# Minibinder designs against bacterial nicotinamide mononucleotide adenylyltransferase

Target, bacterial nicotinamide mononucleotide adenylyltransferase: MREGIAQGRFHLIHKGHVEYLLACKERCDFLYVGISDCDPQRSYFSRRHDEAVDRGPAPYRSLQDPIFPFTFYERMHMIRHTLVGEGISPADFAVVPFPVHTPPLLKYYVPTSAAMYVTIYDDWGERKTKLFEELGFCVEVLWRRSMAERFTTATEVRERMRSNQPWEHLVPAGVAQYLQQSGLCDVLQKL

Starting minibinder: SAEFGNYSAEEVEEMADELLKLVDAGNYEEAVEIIKELSDSFLATVYFLVLADLTDDDGFTDKEKETMRKLLRLMEKVMKAR

In silico complex, binder last:
């Protein structure tokens, strides 16, 4: 069995991520989908009305702009729903934590023998690839493209939601439905 | 061999946050002075975090990404001098 690793923050999954994940799955029998920013005690949900995690304010750089709106569970749900909707068996992938803040710990969440699939849009992506190799991962580059060839970003999708610009066509239909039905779209619009 | 150390996520994130705030405010000399005092392994770990954030493509604005590029270049300059 060939195992693969995809990774990202997925502060929400969009169609560009779907292209990436499907390309990963084509190359392996079992895909680990690693979610970074994965520790709820380290994540701050600055856009959530519910600040029920009463651990006090933490110094967390992302809190100057509200860019981490979703829990691990919400991101896992959106990814799982998307991949199943694309016809991938739930037995053929797992959504797992991917703690990039503590790189030596990555090997406790994914096997280092699996192929790590990356996409490269600039020289910074090339540098990240080398660091994953230094950590002991077998890296496979799916494509090298210019930044202009990106379909979208999670930041662009969230900005459109906040400004009432059209956004649903940028994400899987099931994700758009989930965000609307769960009330998370309203949460993002109030940030 | 990888030069990364076993650091708490909190200390890595706090250092990245401090450096990003300094670079965003234009305080490059102060940022460089802090970077120069970091151990090789801690600097590599902070570098990896900022690089992962920059290249992740779904969390930061263009302005924040430019600040990250500036910080990464400052860290690379110190790493090359070692």
């Amino acid at each position: 069995m060939r195992e693969g690793i995809a990774q990202g923050r997925f502060h929400l999954i969009h169609k560009g991520h779907v292209e990436y994940l499907l390309a990963c799955k084509e190359r392996c029998d079992f895909l680990y989908v690693g979610i970074s920013d994965c520790d709820p005690q380290r994540s701050y949900f600055s856009r959530r009305h519910d600040e029920a995690v009463d651990r006090g304010p933490a110094p967390y750089r992302s809190l100057q702009d509200p860019i981490f709106p979703f829990t691990f569970y919400e991101r896992m749900h959106m990814i799982r729903h998307t991949l199943v909707g694309e016809g991938i068996s739930p037995a053929d992938f797992a959504v797992v934590p991917f703690p990039v803040h503590t790189p030596p710990l990555l090997k406790y969440y994914v096997p280092t023998s699996a192929a790590m699939y990356v996409t490269i849009y600039d020289d910074w992506g090339e540098r990240k690839t080398k660091l994953f190799e230094e950590l002991g991962f077998c890296v496979e580059v799916l494509w090298r493209r210019s930044m202009a060839e990106r379909f979208t970003t999670a930041t662009e999708v969230r900005e459109r939601m906040r400004s009432n610009q059209p956004w649903e066509h940028l994400v899987p239909a099931g994700v758009a439905q989930y965000l609307q039905q769960s009330g998370l779209c309203d949460v993002l619009q109030k940030l | 061999s990888a030069e990364f150390g076993n650091y708490s996520a909190e200390e890595v994130e706090e250092m990245a946050d401090e450096l990003l705030k300094l670079v965003d405010a234009g305080n490059y000399e102060e940022a460089v002075e802090i970077i120069k005092e970091l151990s090789d392994s801690f600097l590599a770990t902070v570098y990896f975090l900022v690089l992962a954030d920059l290249t992740d493509d779904d969390g930061f604005t263009d302005k924040e990404k430019e600040t990250m590029r500036k910080l990464l270049r400052l860290m690379e300059k110190v790493m090359k001098a070692r």

All structures and binding effects described here were computed, and none were measured.

1. With L20F, D53G and E64A, the binder was expected to bind less tightly, and the starting sequence remained the parent. D53, in helix 3, had formed salt bridges with target R9 and R61, whereas glycine hardly reached R9. F20, in helix 1, traded target R61 for Y60 and L63. A64, in helix 4, met target L63 where glutamate had grazed I67. Exchanging a polar side chain for helix-weakening glycine may explain the decline, but no replacement was tested alone.

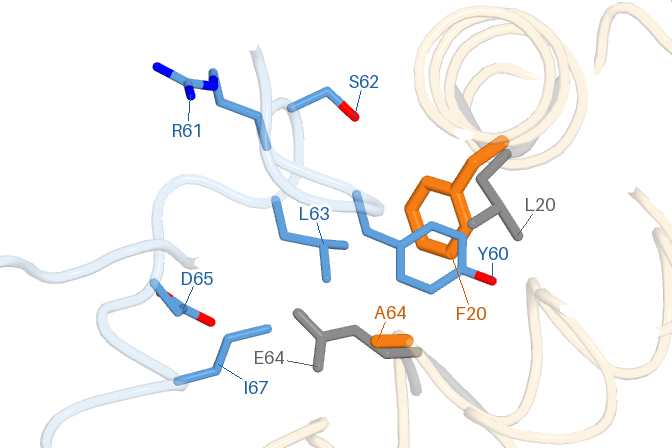
L20F and E64A near target Y60, R61, L63 and I67, with old side chains gray, new ones orange and target residues blue. Throughout, dashed lines are the polar contacts of just the one model drawn; the description keeps to bonds found in a majority of the models.

2. The L51M variant was predicted to bind less strongly and was dropped. Like the leucine in helix 3, methionine lay against target W124, R127 and K128, and it also reached L131. Binder E76, however, stopped packing against target R127. The more compact, less flexible leucine may have fitted this surface better.

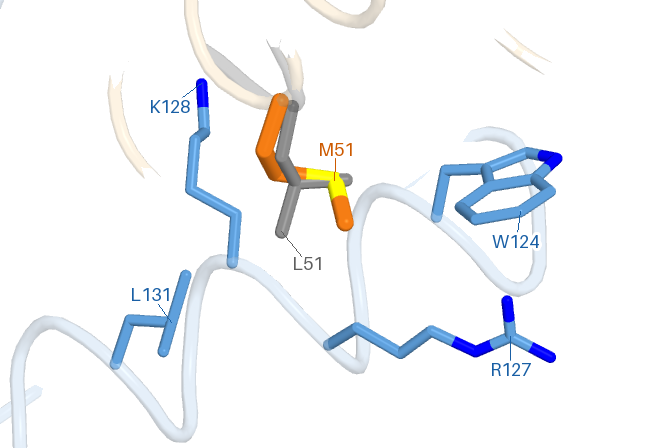
L51M with target W124, R127, K128 and L131.

3. Introduced together, E14K, Y47A and F48Y were a large setback for predicted binding and were discarded. K14, in helix 1, lost the glutamate's contact with target P59. In helix 3, A47 no longer reached target L131, while Y48 kept V100, P103, L131 and L135 but lost F132. Removing one ring from this hydrophobic patch and adding a hydroxyl to another plausibly did the damage, though the effects could not be separated.

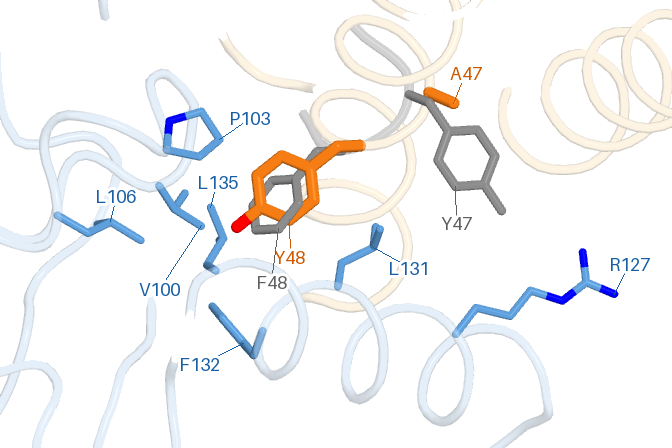
F48Y and Y47A with target V100, P103, L131, F132 and L135.

4. With T45N, the binder was expected to bind more tightly, and this design became the parent sequence. The threonine in helix 3 had rested on target P103, while asparagine only brushed H101, T102 and P103. Elsewhere, binder K21 gained contact with target L63, and binder F60 with target R9. The local contacts did not explain the gain.

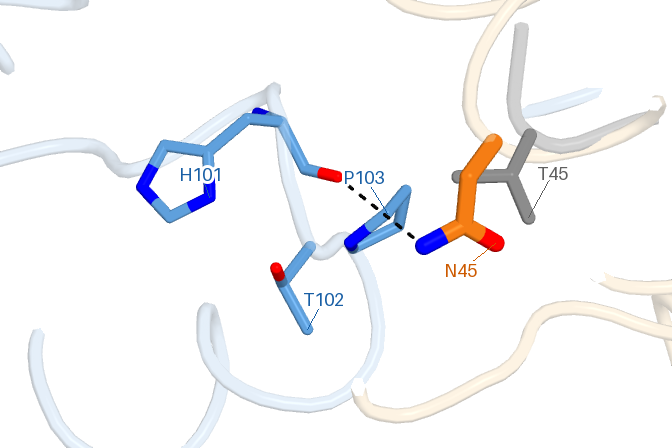
T45N with target H101, T102 and P103.

5. The D53E variant was predicted to bind about as strongly as the parent sequence, which was kept. The longer acid in helix 3 retained a backbone hydrogen bond to target R9 and a salt bridge with R61, but lost the salt bridge with R9. That charge pair was apparently dispensable.

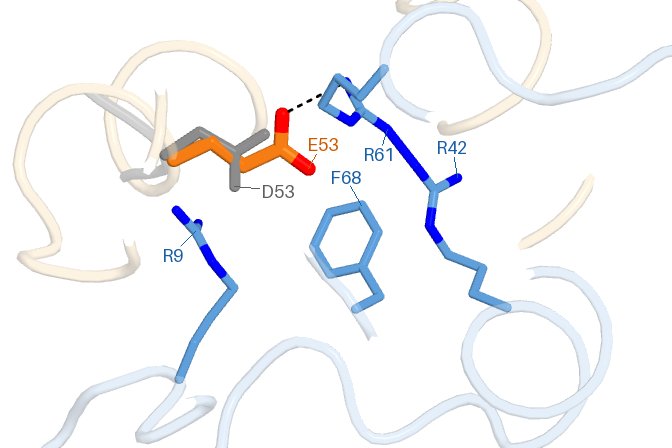
D53E with target R9 and R61.

6. Introduced into the parent sequence, D58V was a setback for modelled binding and was not retained. In the loop after helix 3, aspartate had made hydrogen bonds with target H17 and the backbone of A154. Valine instead leaned on target R9 and F68, with a backbone hydrogen bond to R158, and neighbouring binder D57 lost its salt bridge with target R150. This polar, arginine-rich site probably suited a carboxylate better than a nonpolar branch.

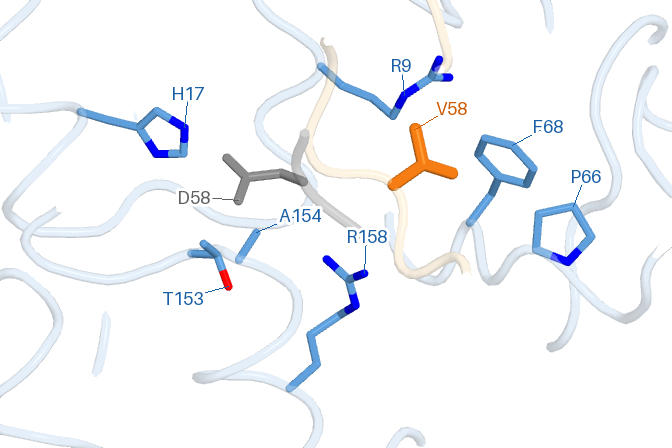
D58V with target R9, H17, F68, A154 and R158.

7. With N6D, E14K and D56E, the binder was expected to bind about as tightly, so the parent sequence stayed. Neither position 6, in the opening loop, nor position 14 touched the target consistently before or after. E56, in the loop after helix 3, kept the aspartate's contacts with target G8 and R9 and added a hydrogen bond to the R9 backbone. The tolerance of E14K here suggested that design 3 had suffered mainly at positions 47 and 48.

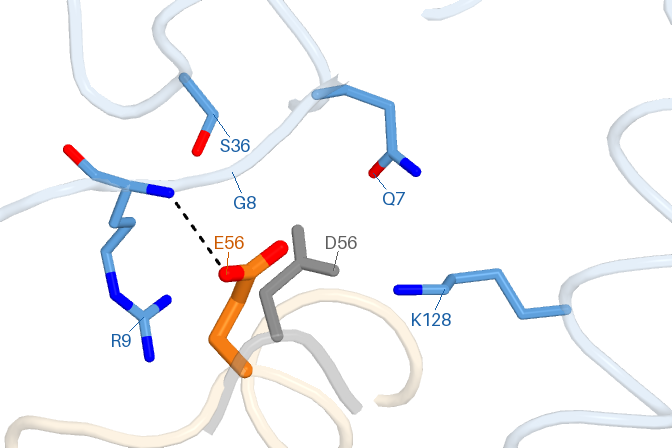
D56E with target Q7, G8, R9 and S36.

8. The variant carrying E13Y, E14D and A52D was predicted to bind more strongly and became the parent sequence. In helix 1, E13 had paired with target R42 but sat close to the like charge of D39. Tyrosine instead hydrogen-bonded to target D37 and lay against R42, S43, Y44 and H101, while D14 took over the R42 salt bridge. In helix 3, D52 kept the alanine's contact with target V100 and added a hydrogen bond to Q7 and salt bridges with R9 and K128. Reduced repulsion, broader packing and new charge pairs could each have contributed.

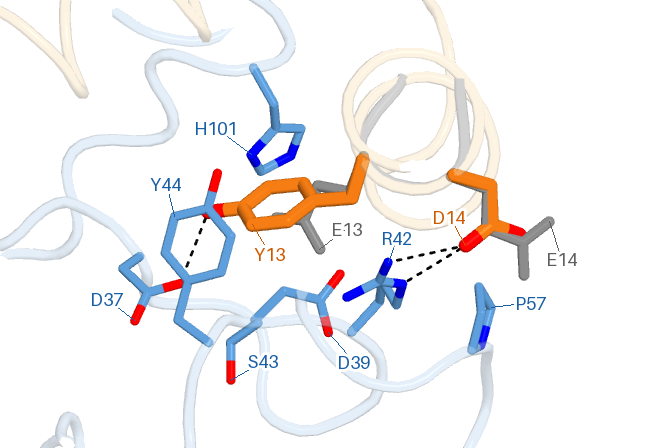
E13Y and E14D with target D37, D39, R42, S43, Y44 and H101.

9. Introduced into this binder, N6I was a neutral change for predicted binding and was not adopted. The loop asparagine had only skimmed target T102 and L105, whereas isoleucine settled against P104 and L105. Extra hydrophobic contact at this edge of the interface seemed to matter little.

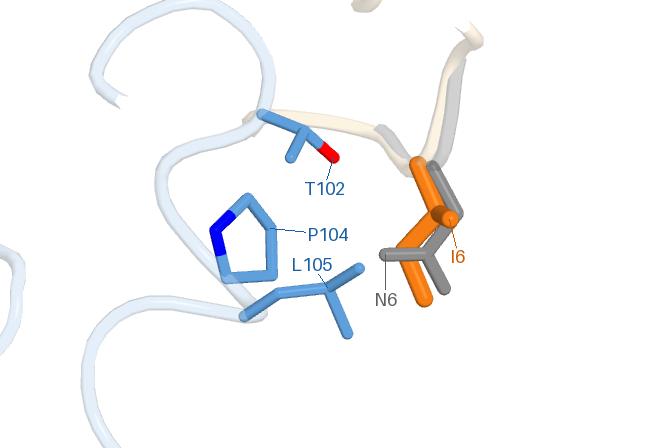
N6I with target T102, P104 and L105.

10. With D24N, D53N and F60L, the binder was expected to bind about as tightly, and the parent sequence stood. Position 24, in helix 1, stayed clear of the target. N53 swapped the salt bridge with target R9 for a hydrogen bond and lost Y44. In the loop after helix 3, L60 gave up the phenylalanine's contacts with target Y44 and F68. Neither the charge at 53 nor the ring at 60 appeared essential.

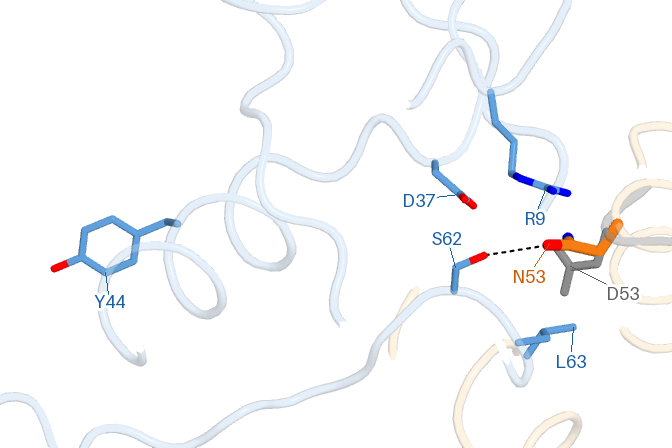
D53N with target R9, D37 and Y44.

11. The F4Q variant was computed to bind about as strongly and was set aside. In the opening loop, phenylalanine had covered target P103, P104 and L135, while glutamine found no lasting partner. Binder Y13 gained a hydrogen bond to target D39, and binder N45 packed against target T102. These shifts may have compensated, or the ring may have contributed little.

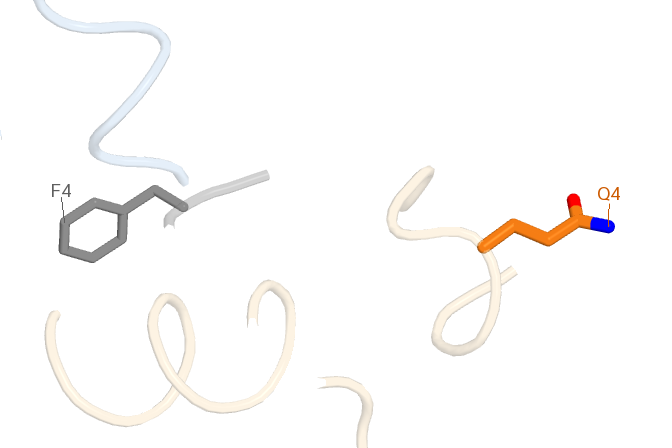
F4Q, with the old binder laid onto the new pose and no target residue close enough to be drawn.

12. Introduced together, V12E, N45H and L72I were a large setback for computed binding and were dropped. V12, in helix 1, had rested against target H101, and glutamate lost that contact. In this parent sequence, N45 hydrogen-bonded to the backbone of target H101, whereas H45 lay on P103 instead. I72, in helix 4, kept the leucine's contact with target W124. Binder Y7 and A9 also lost their hold on target T102 and H101, respectively. Disruption around H101 was the likeliest cause, although no single replacement could be blamed.

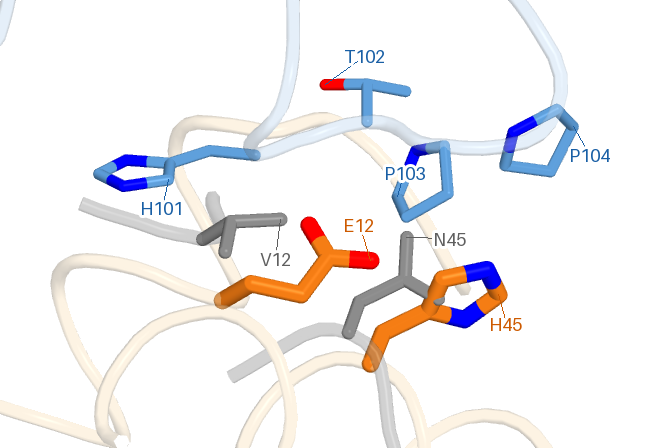
N45H and V12E with target H101, T102, P103 and P104.

13. With Y47F, F48M and R73L, the binder was expected to bind about as tightly, leaving the parent sequence in place. F47 kept target L131 and added R127. M48 kept target V100, L131 and F132 but lost P103 and K128. L73, in helix 4, touched target W124 as arginine had. Compared with design 3, this suggested that positions 47 and 48 needed sizeable hydrophobic side chains more than particular rings.

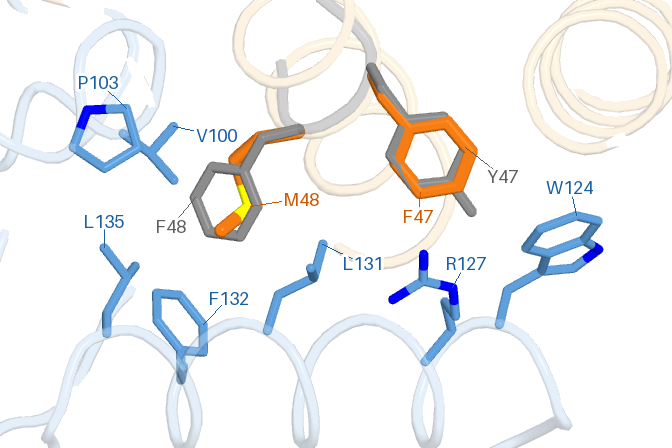
F48M and Y47F with target V100, P103, R127, L131 and F132.

14. The K21Y variant was predicted to bind about as strongly and was not kept. The lysine in helix 1 had only grazed target Y60, and tyrosine made no persistent contact. The position seemed too peripheral for a ring to help.

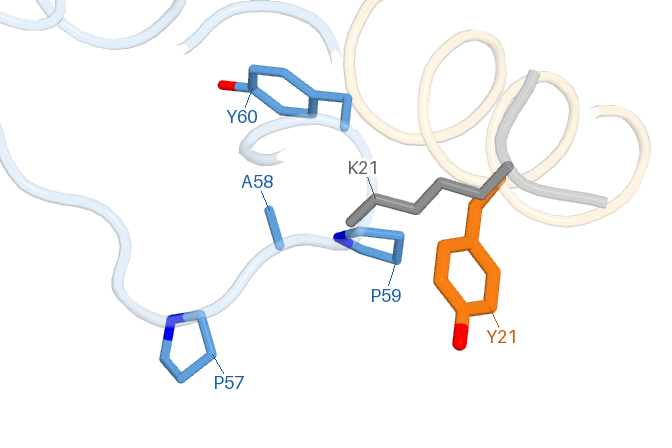
K21Y near target P57, P59 and Y60.

15. Introduced into the parent sequence, D52V was neutral for modelled binding and was not carried forward. Valine lost the hydrogen bond to target Q7 and the salt bridges with R9 and K128, but packed against V100 and K128. Nonpolar contact may have offset the lost charge pairs. The gain in design 8 therefore did not seem to require an acid at position 52.

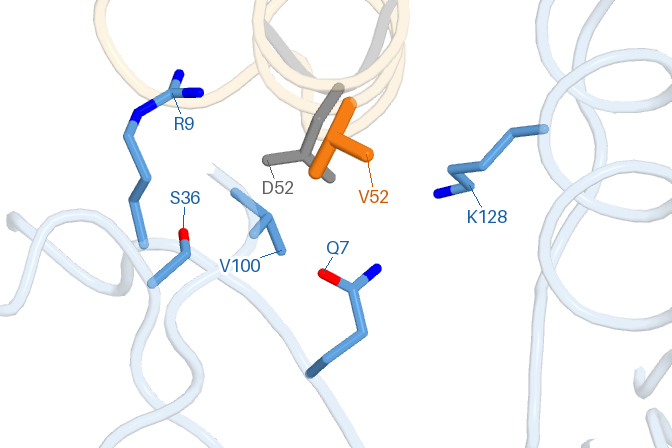
D52V with target Q7, R9, V100 and K128.

16. With N6W, the binder was expected to bind just about as tightly, and the parent sequence was retained. Tryptophan reached target L105 and Y108, where asparagine had barely met T102 and L105. As with isoleucine, a larger nonpolar side chain in this loop brought no evident benefit.

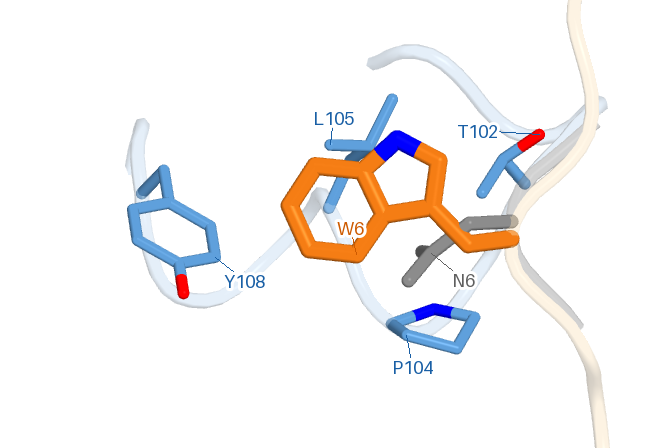
N6W with target T102, L105 and Y108.

17. The variant carrying E10D, R69E and E76K was predicted to bind less strongly and was discarded. In helix 1, E10 had lain against target R42, whereas the shorter D10 sat near the negative charge of D39. In helix 4, E69 kept the arginine's contact with target W124 and added a hydrogen bond to it, but K76 lost the glutamate's salt bridge with R127. Poorer charge matching at positions 10 and 76 was a plausible cause, though neither was tested alone.

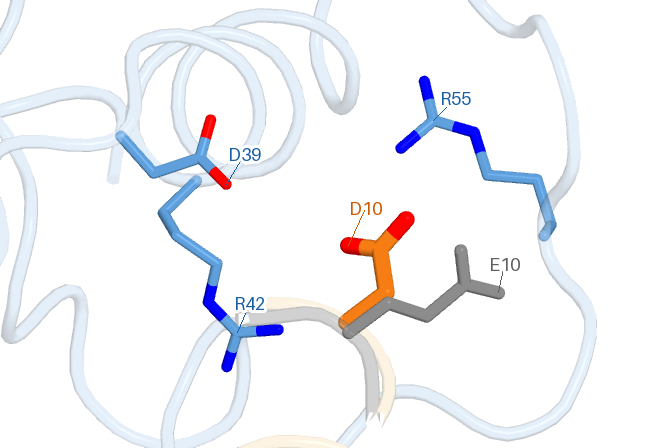
E10D with target D39, R42 and R55.

The best sequence overall was design 8, carrying E13Y, E14D, T45N and A52D. Its predicted binding was far better than that of the starting sequence, and its interface was modelled with confidence.

Final sequence: SAEFGNYSAEEVYDMADELLKLVDAGNYEEAVEIIKELSDSFLANVYFLVLDDLTDDDGFTDKEKETMRKLLRLMEKVMKAR

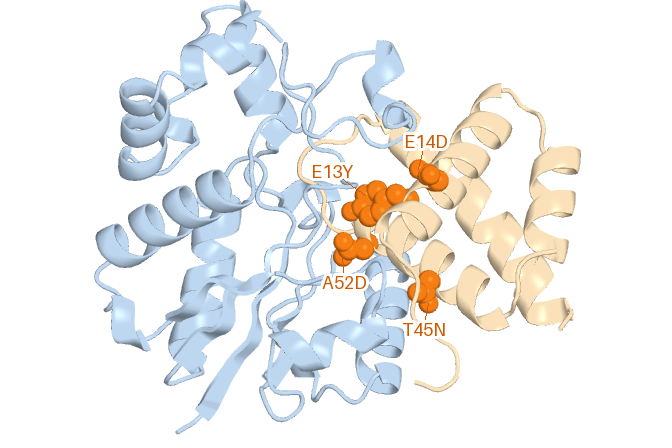
The final complex, with the target pale blue, the binder pale orange and side chains that differ from the start as orange spheres.

The predictions favored a hydrophobic face on binder helix 3: sizeable nonpolar or aromatic side chains at 47 and 48 against the target patch of V100, L131 and F132, and leucine at 51 against W124, R127 and K128. Around target H101 and R42, they favored asparagine at binder position 45, with valine at 12, tyrosine at 13 and aspartate at 14, although only the asparagine was tested alone. Acids suited binder position 58, near target R9, and probably 76, opposite target R127. Binder position 52 accepted aspartate or valine, 53 accepted either acid or asparagine, and 4, 6 and 21 tolerated every replacement tried.

The predictions argued against methionine at 51 and valine at 58. Less certainly, because these came in groups, they also argued against alanine at 47, tyrosine at 48, glycine at 53, glutamate at 12, histidine at 45, lysine at 76 and an acid placed close to target D39.